# Interface edits in a minibinder against a metallopeptidase

The target is a metallopeptidase.

Target sequence: MTFKSFEQYATAKGLNCRVTPEPQNSDYQSGITEIAGTTWHIRTARTTPTKKGAFVAFWTRDKAGKTTPFSTQNAQGGLLVFVEQGTHRGVFTFTAEHLERLGITAGCSAGKRGFRVYPSWCTDLNPQATAAQRAQAPAFSCY

Starting binder sequence: RVASPMEAVMQTVRDRFPGLPARRLNQILETLDQNGFSDAQTRRFLRRRLREVGREMAAARRAAQ

Folding the sequences together gives this model.
Amino acid sequence: MTFKSFEQYATAKGLNCRVTPEPQNSDYQSGITEIAGTTWHIRTARTTPTKKGAFVAFWTRDKAGKTTPFSTQNAQGGLLVFVEQGTHRGVFTFTAEHLERLGITAGCSAGKRGFRVYPSWCTDLNPQATAAQRAQAPAFSCY
Amino acid sequence: RVASPMEAVMQTVRDRFPGLPARRLNQILETLDQNGFSDAQTRRFLRRRLREVGREMAAARRAAQ
């Protein structure tokens, strides 16, 4: 199963949604789904050595084939980022507006091709990571 | 629009290698995220990585002929 985290989430939420794979970011279980008429991007973040939280890539290609952050207009409804660490699991539901406020999508800022997420269970964070966790917290829930 | 030093370097990678394979970009992003490189370390890492990526892309083009 390519989308285990989303399938567990969908079951917990009573959603009957299919996921279309996005091939560019397949290392992050990348896909697109429709929930209540709104299209969402799906990613599963990766736990990496040496740093708390989890890293996720979120980028696309422009017409020339060059890599680029998503624009605010192209982020659709937003992005679901799943994290599983040990016995903890959760999801960030980043709306398109939230992604823009975080500087992830290109528009008011240059955007990013990847970023780190900090679920609520991450503790003893440095000040920069603490600020990121706080800014991300409105999107975060366990399921 | 203000670009961080990492974003400026990634723009250079993007421009130099417009067809950069997704796996290679993701590996670069994870390495930069994990290591907290200074600007000088980031430039050195990318110079070496760009040479490696350039050789890989050239080999892939030859194999496709």

All structures and binding effects described here are computed predictions, not measurements.

## 1. Glutamine at position 29

Glutamine in place of Leu29 gives a predicted loss relative to the starting binder, which serves as the template, the best design so far. In the template, this helix 2 leucine lies against the target's Phe55 and Arg113. With glutamine, the binder cannot be placed on the target with confidence. A polar amide is probably a poor substitute for hydrocarbon beside an aromatic ring.

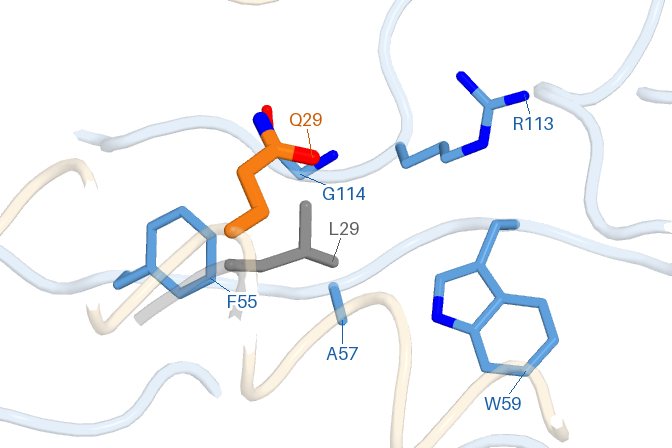
Glutamine (orange) in place of Leu29 (gray), overlaid on the template's pose, with target residues including Phe55 and Arg113 in blue. Only one of the repeated predictions is pictured each time, with dashes for its possible hydrogen bonds; the text goes by what most predictions agree on, which may be fewer bonds.

## 2. Serine at position 26

With serine in place of Asn26, the design shows a predicted loss and is set aside. The asparagine, on helix 2, hydrogen-bonds to target Trp59 and rests against target Tyr28. The serine design has no reliable bound arrangement. Serine can also form hydrogen bonds, but it may be too short to reach the same partner.

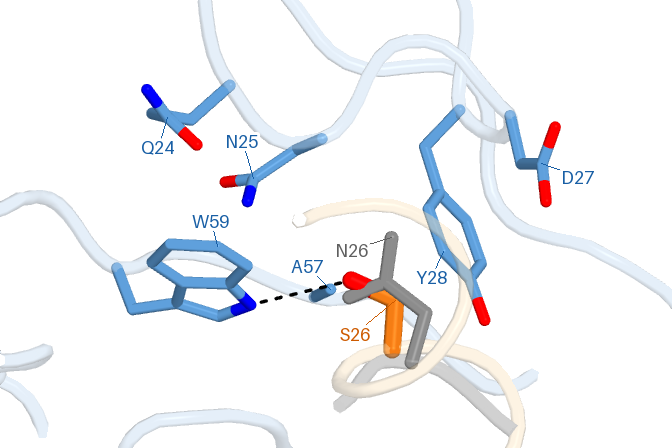
Serine in place of Asn26, with target Tyr28, Trp59 and their neighbours.

## 3. Valine at position 30

Valine in place of Glu30 brings a predicted loss, so glutamate stays. From helix 2, the glutamate forms a hydrogen bond to target Tyr28 and a salt bridge with target Arg46, and touches target Phe55. Valine can make neither polar interaction and is less favorable in a helix. Either could matter, although this design's placement is too uncertain to tell.

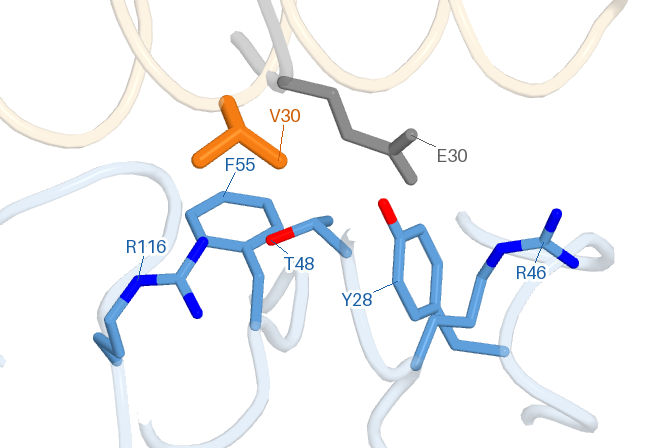
Valine in place of Glu30, near target Tyr28, Arg46 and Phe55.

## 4. Valine at position 29

Putting valine in place of Leu29 leads to a predicted loss and is not carried forward. The leucine's contacts with target Phe55 and Arg113 give way to a poorly defined complex. Valine is nonpolar but shorter, which suggests that the position needs reach as well as hydrophobic character.

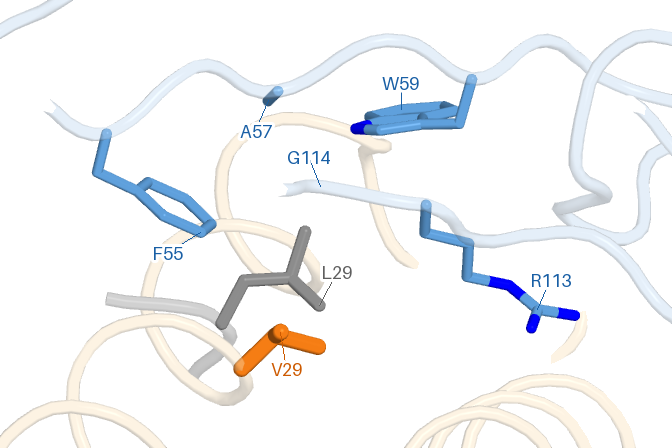
Valine in place of Leu29, superimposed on the template beside target Phe55, Ala57 and Arg113.

## 5. Leucine at position 34

Leucine in place of Gln34 results in a predicted loss, leaving the template unchanged. The helix 2 glutamine sits against Thr48 in a target loop, whereas no dependable binding mode emerges with leucine. A branched, bulky hydrophobe may fit badly beside this largely polar loop.

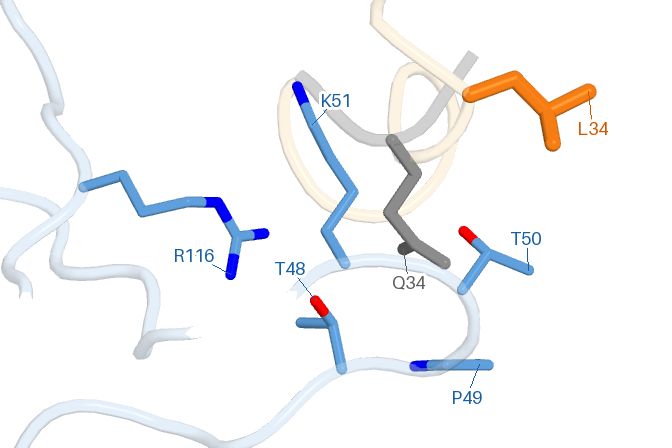
Leucine in place of Gln34, overlaid on the template, with target Thr48, Thr50 and Lys51.

## 6. Glutamate at position 33

For glutamate in place of Asp33, the outcome is a predicted loss, and aspartate is retained. This helix 2 residue forms a salt bridge with target Arg116, contacts target Phe55 and hydrogen-bonds through its backbone to target Lys51. The edited binder has no well-supported position on the target. Because the charge is conserved, the extra methylene is the likely cause, perhaps carrying the carboxylate past its best position.

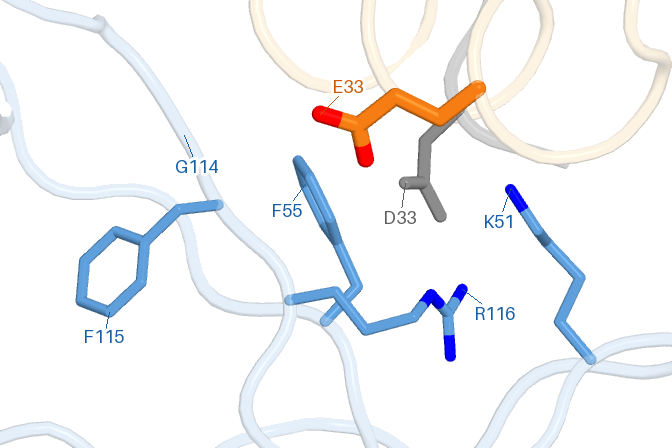
Glutamate in place of Asp33, set on the template's pose among target Lys51, Phe55 and Arg116.

## 7. Asparagine at position 22

Asparagine in place of Ala22 produces a predicted loss and is dropped. The alanine on helix 2 fits against the target's Gln24 and Trp59. No trustworthy contacts can be assigned to the asparagine, but a site that suits a methyl group plausibly has little room for a larger, polar side chain.

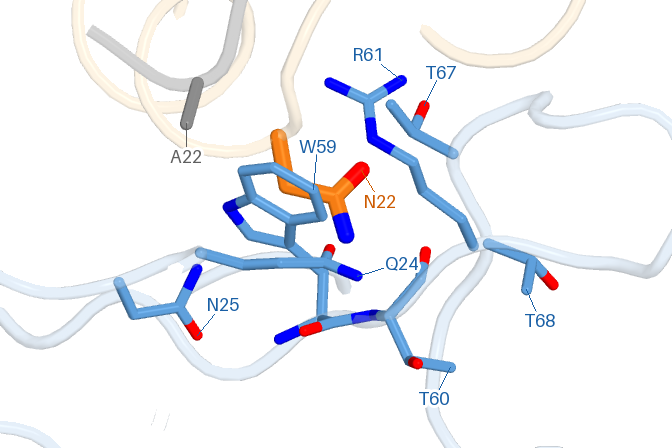
Asparagine in place of Ala22, superimposed on the template near target Gln24, Trp59 and Arg61.

## 8. Serine at position 25

The design with serine in place of Leu25 registers a predicted loss, and the template stands. Leucine extends from helix 2 to meet target Trp59 and Thr67; with serine, the bound geometry becomes uncertain. A hydroxyl is presumably a poorer neighbour for the indole ring than a nonpolar group.

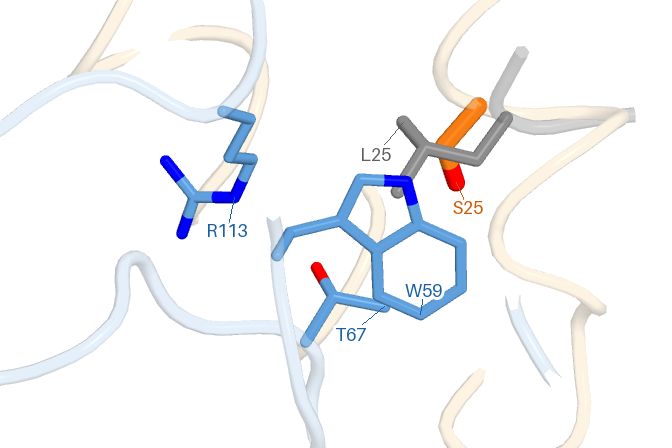
Serine in place of Leu25, overlaid on the template, with target Trp59, Thr67 and Arg113.

## 9. Aspartate at position 25

Aspartate in place of Leu25 is also a predicted loss and is not adopted. The leucine's packing against target Trp59 and Thr67 is again replaced by an unresolved complex. Taking a carboxylate out of water is costly, and together with design 8 the result suggests that this site disfavors polar side chains.

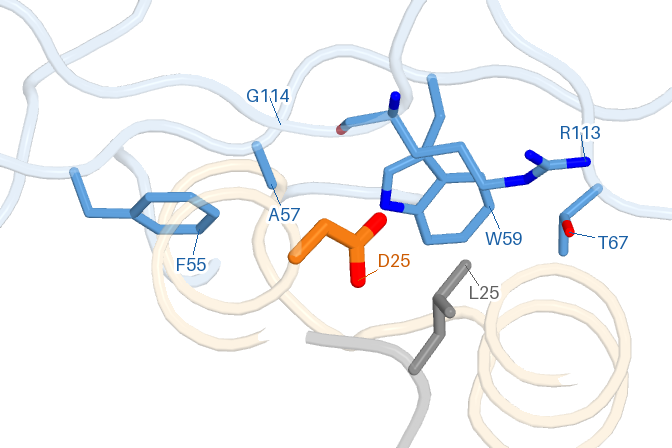
Aspartate in place of Leu25, shown in the template's pose with target Trp59, Thr67 and Arg113.

## 10. Leucine at position 26

Leucine in place of Asn26 yields a predicted loss, so asparagine remains. Leucine is similar in size but cannot reproduce the hydrogen bond to target Trp59, and the design finds no convincing placement. With serine also unfavorable, the position appears to need a polar group at a particular distance from the helix.

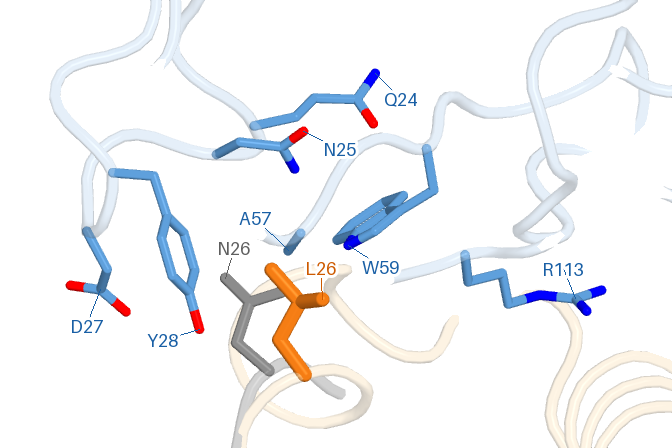
Leucine in place of Asn26, superimposed on the template beside target Tyr28 and Trp59.

## 11. Aspartate at position 36

Aspartate in place of Gly36 gives a large predicted gain, and this design becomes the template. The glycine, in a binder loop, has no consistent contact with the target, whereas aspartate forms a salt bridge with target Lys51.

Helix 1 changes its contacts too. Binder Glu7 now lies against target Lys112 and Arg113 and hydrogen-bonds to the latter's backbone. Meanwhile, binder Arg14 loses its packing against target Thr67, and binder Asp15 loses its salt bridge with target Lys66. The new charge pair probably anchors one edge of the interface, and the Glu7 contacts may add to the benefit.

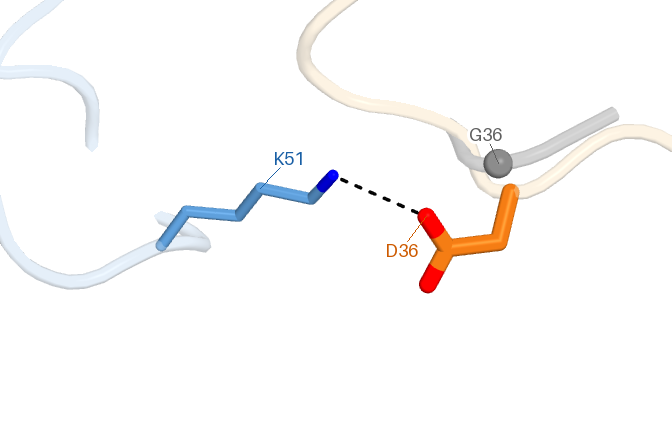
Aspartate in place of Gly36, with target Lys51.

## 12. Serine at position 14

With serine in place of Arg14, there is a predicted gain, and the edit joins the template. The helix 1 arginine forms a salt bridge with target Asp62, touches target Lys66 and hydrogen-bonds to the backbone of target Thr67, but it also holds a positive charge near target Arg113. Serine simply hydrogen-bonds to that threonine.

Binder Asp15 regains its salt bridge with target Lys66, and binder Gly19 forms a backbone-to-backbone hydrogen bond with target Gly65, while binder Asn26 loses contact with target Tyr28. Removing bulk and charge repulsion seems to let this region settle against the target, outweighing the arginine's salt bridge.

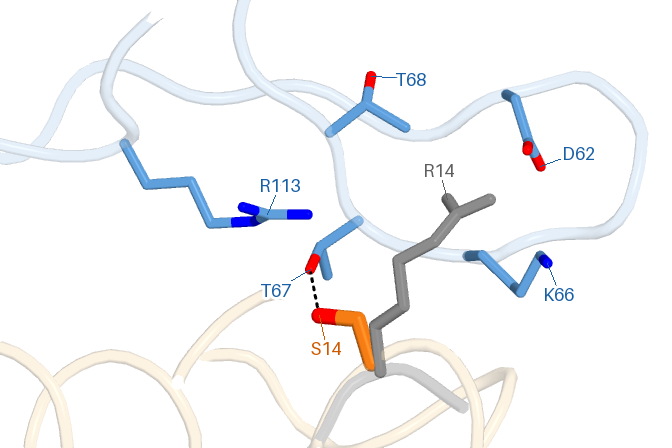
Serine in place of Arg14, among target Asp62, Lys66, Thr67 and Arg113.

## 13. Alanine at position 34

Alanine in place of Gln34 leaves predicted binding essentially unchanged, and the template keeps glutamine. The contact with target Thr48 disappears, and alanine only grazes target Thr50 and Lys51. The glutamine therefore seems to contribute little. The loss in design 5, on an earlier template, more likely reflects what leucine adds than what it removes.

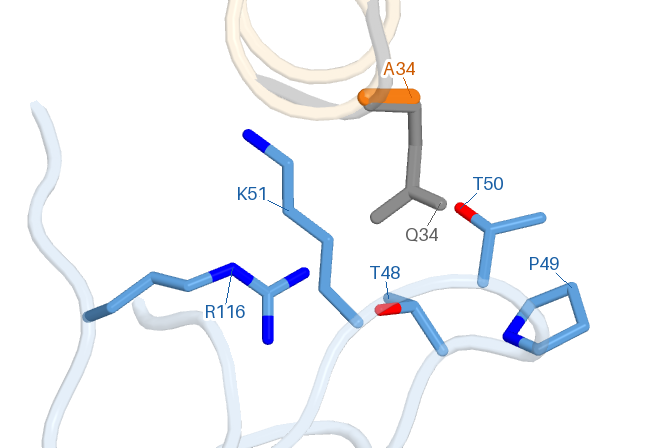
Alanine in place of Gln34, beside target Thr48, Thr50 and Lys51.

## 14. Isoleucine at position 20

Isoleucine in place of Leu20 brings a predicted gain and is carried forward. Both before and after the edit, this binder loop residue hydrogen-bonds through its backbone to target Arg61, so the contacts do not explain the result. Branching closer to the backbone might help hold the loop in a suitable shape.

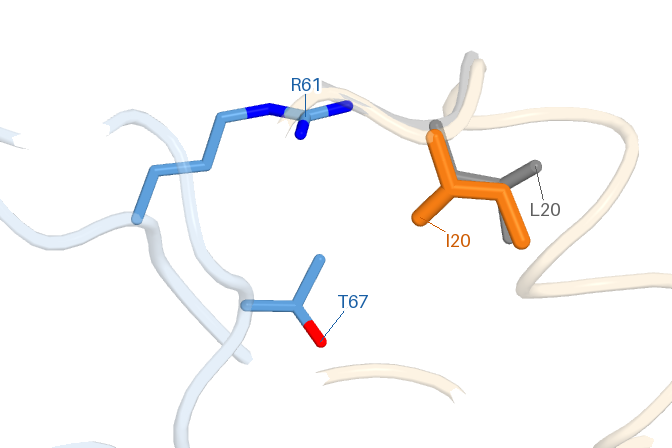
Isoleucine in place of Leu20, with target Arg61 and Thr67.

## 15. Phenylalanine at position 3 and arginine at position 7

Phenylalanine in place of Ala3, combined with arginine in place of Glu7, makes no appreciable predicted difference, and neither edit is kept. The loop alanine only brushes target Ala110, and phenylalanine finds no stable partner. On helix 1, the glutamate contacts target Gly111, Lys112 and Arg113, with a salt bridge to the last and a hydrogen bond to its backbone. The new arginine meets only target Ala110.

Elsewhere, binder Ser14 gains a hydrogen bond to the backbone of target Thr67, and binder Arg1 loses contact with target Gly107 and Cys108. The contacts do not show why giving up so much costs so little, and the two edits' effects cannot be separated.

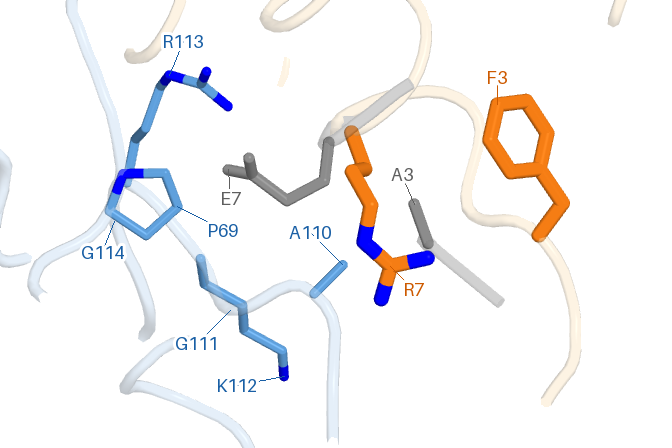
Arginine in place of Glu7 and phenylalanine in place of Ala3, near target Ala110, Gly111, Lys112 and Arg113.

## 16. Valine at position 29 on the current template

Valine in place of Leu29 gives a predicted loss on this template as well, so leucine stays. Here leucine reaches target Phe55, Ala57, Arg113 and Gly114, of which valine retains only Phe55. Binder Arg1 also parts from target Gly107 and Cys108. The smaller footprint supports the inference from design 4 that valine is too short to fill this site.

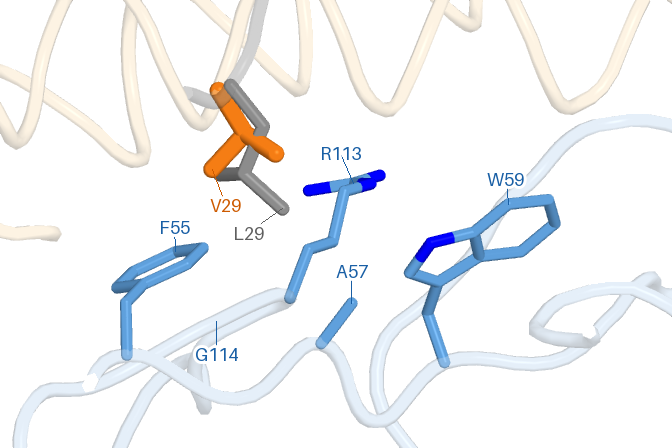
Valine in place of Leu29, with target Phe55, Ala57, Arg113 and Gly114.

## 17. Alanine at position 25 and valine at position 49

Together, alanine in place of Leu25 and valine in place of Arg49 produce a predicted gain, and both enter the template. Alanine keeps the leucine's contact with target Trp59 but no longer reaches target Thr67. Position 49, on helix 3, makes no lasting target contact with either side chain. Binder Ser14 adds a hydrogen bond to the backbone of target Thr67, and binder Arg1 loses its packing against target Gly107.

Neither edit can be credited alone. Still, comparison with serine and aspartate on the starting template suggests that nonpolar character matters more than size at position 25.

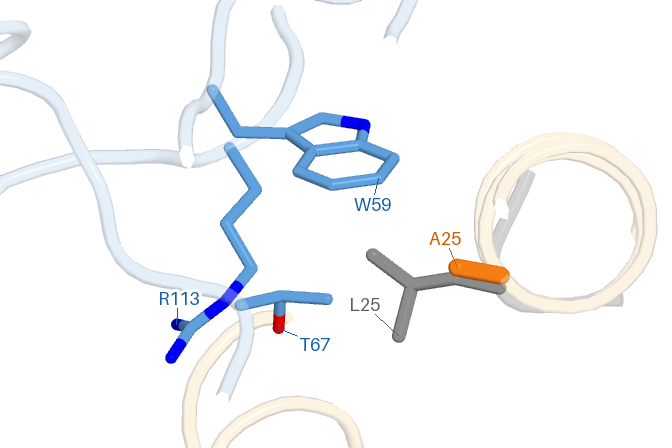
Alanine in place of Leu25, beside target Trp59, Thr67 and Arg113.

## 18. Glutamine at position 14

Glutamine in place of Ser14 results in a predicted loss, and serine is retained. Serine sits against target Thr67 and hydrogen-bonds to both its side chain and its backbone, whereas glutamine only leans on target Lys66. The backbone bond between binder Gly19 and target Gly65 is also lost. That bond is likewise absent with arginine at position 14, so a long side chain, even an uncharged one, may hold this region away from the target.

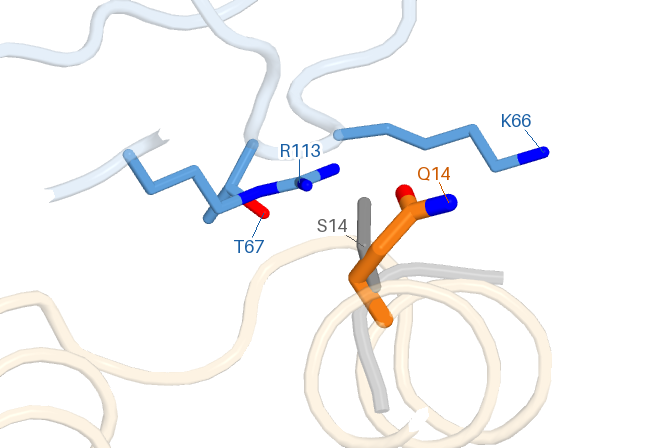
Glutamine in place of Ser14, with target Lys66, Thr67 and Arg113.

## The best design and what the target favors

Design 17 is the best overall, with a large predicted gain over the starting binder. It carries serine in place of Arg14, isoleucine in place of Leu20, alanine in place of Leu25, aspartate in place of Gly36 and valine in place of Arg49, and its interface is modelled with confidence.

Final binder sequence: RVASPMEAVMQTVSDRFPGIPARRANQILETLDQNDFSDAQTRRFLRRVLREVGREMAAARRAAQ

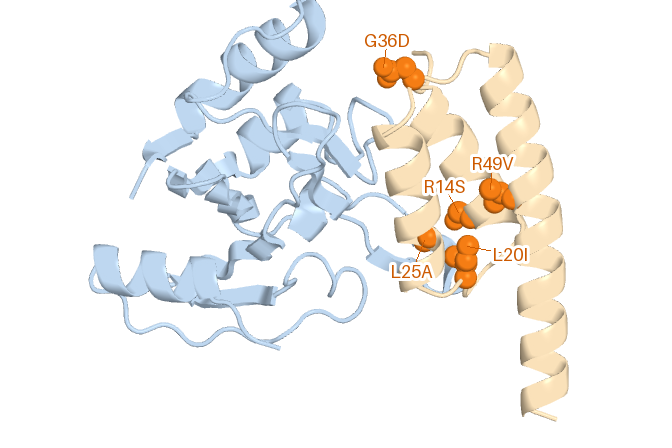
The final complex, with the target in pale blue, the binder in pale orange and the side chains that differ from the start as orange spheres.

The predictions favor a binder whose helix 2 covers the target's Phe55 and Trp59 with closely fitted side chains: alanine at 22, a nonpolar residue at 25, where alanine can suffice, and leucine at 29. Polar residues complete this face, with binder Asn26 bonding to target Trp59, binder Glu30 to target Tyr28 and binder Asp33 to target Arg116.

Around that core, the target's basic residues invite acidic partners, most clearly binder Asp36 opposite target Lys51. Binder Glu7 and Asp15 also form salt bridges, although Glu7 appears replaceable in the one paired edit that tests it. A small hydrogen-bonding residue is favored at 14, facing target Thr67, and isoleucine is preferred to leucine at 20. Position 34 accepts glutamine or alanine.

The predictions argue against long side chains at 14, a larger polar residue at 22, and polar groups at 25 or 29. They also disfavor hydrophobic replacements at 26 or 30, leucine at 34, and seemingly conservative edits that shorten the side chain at 26 or 29 or lengthen it at 33.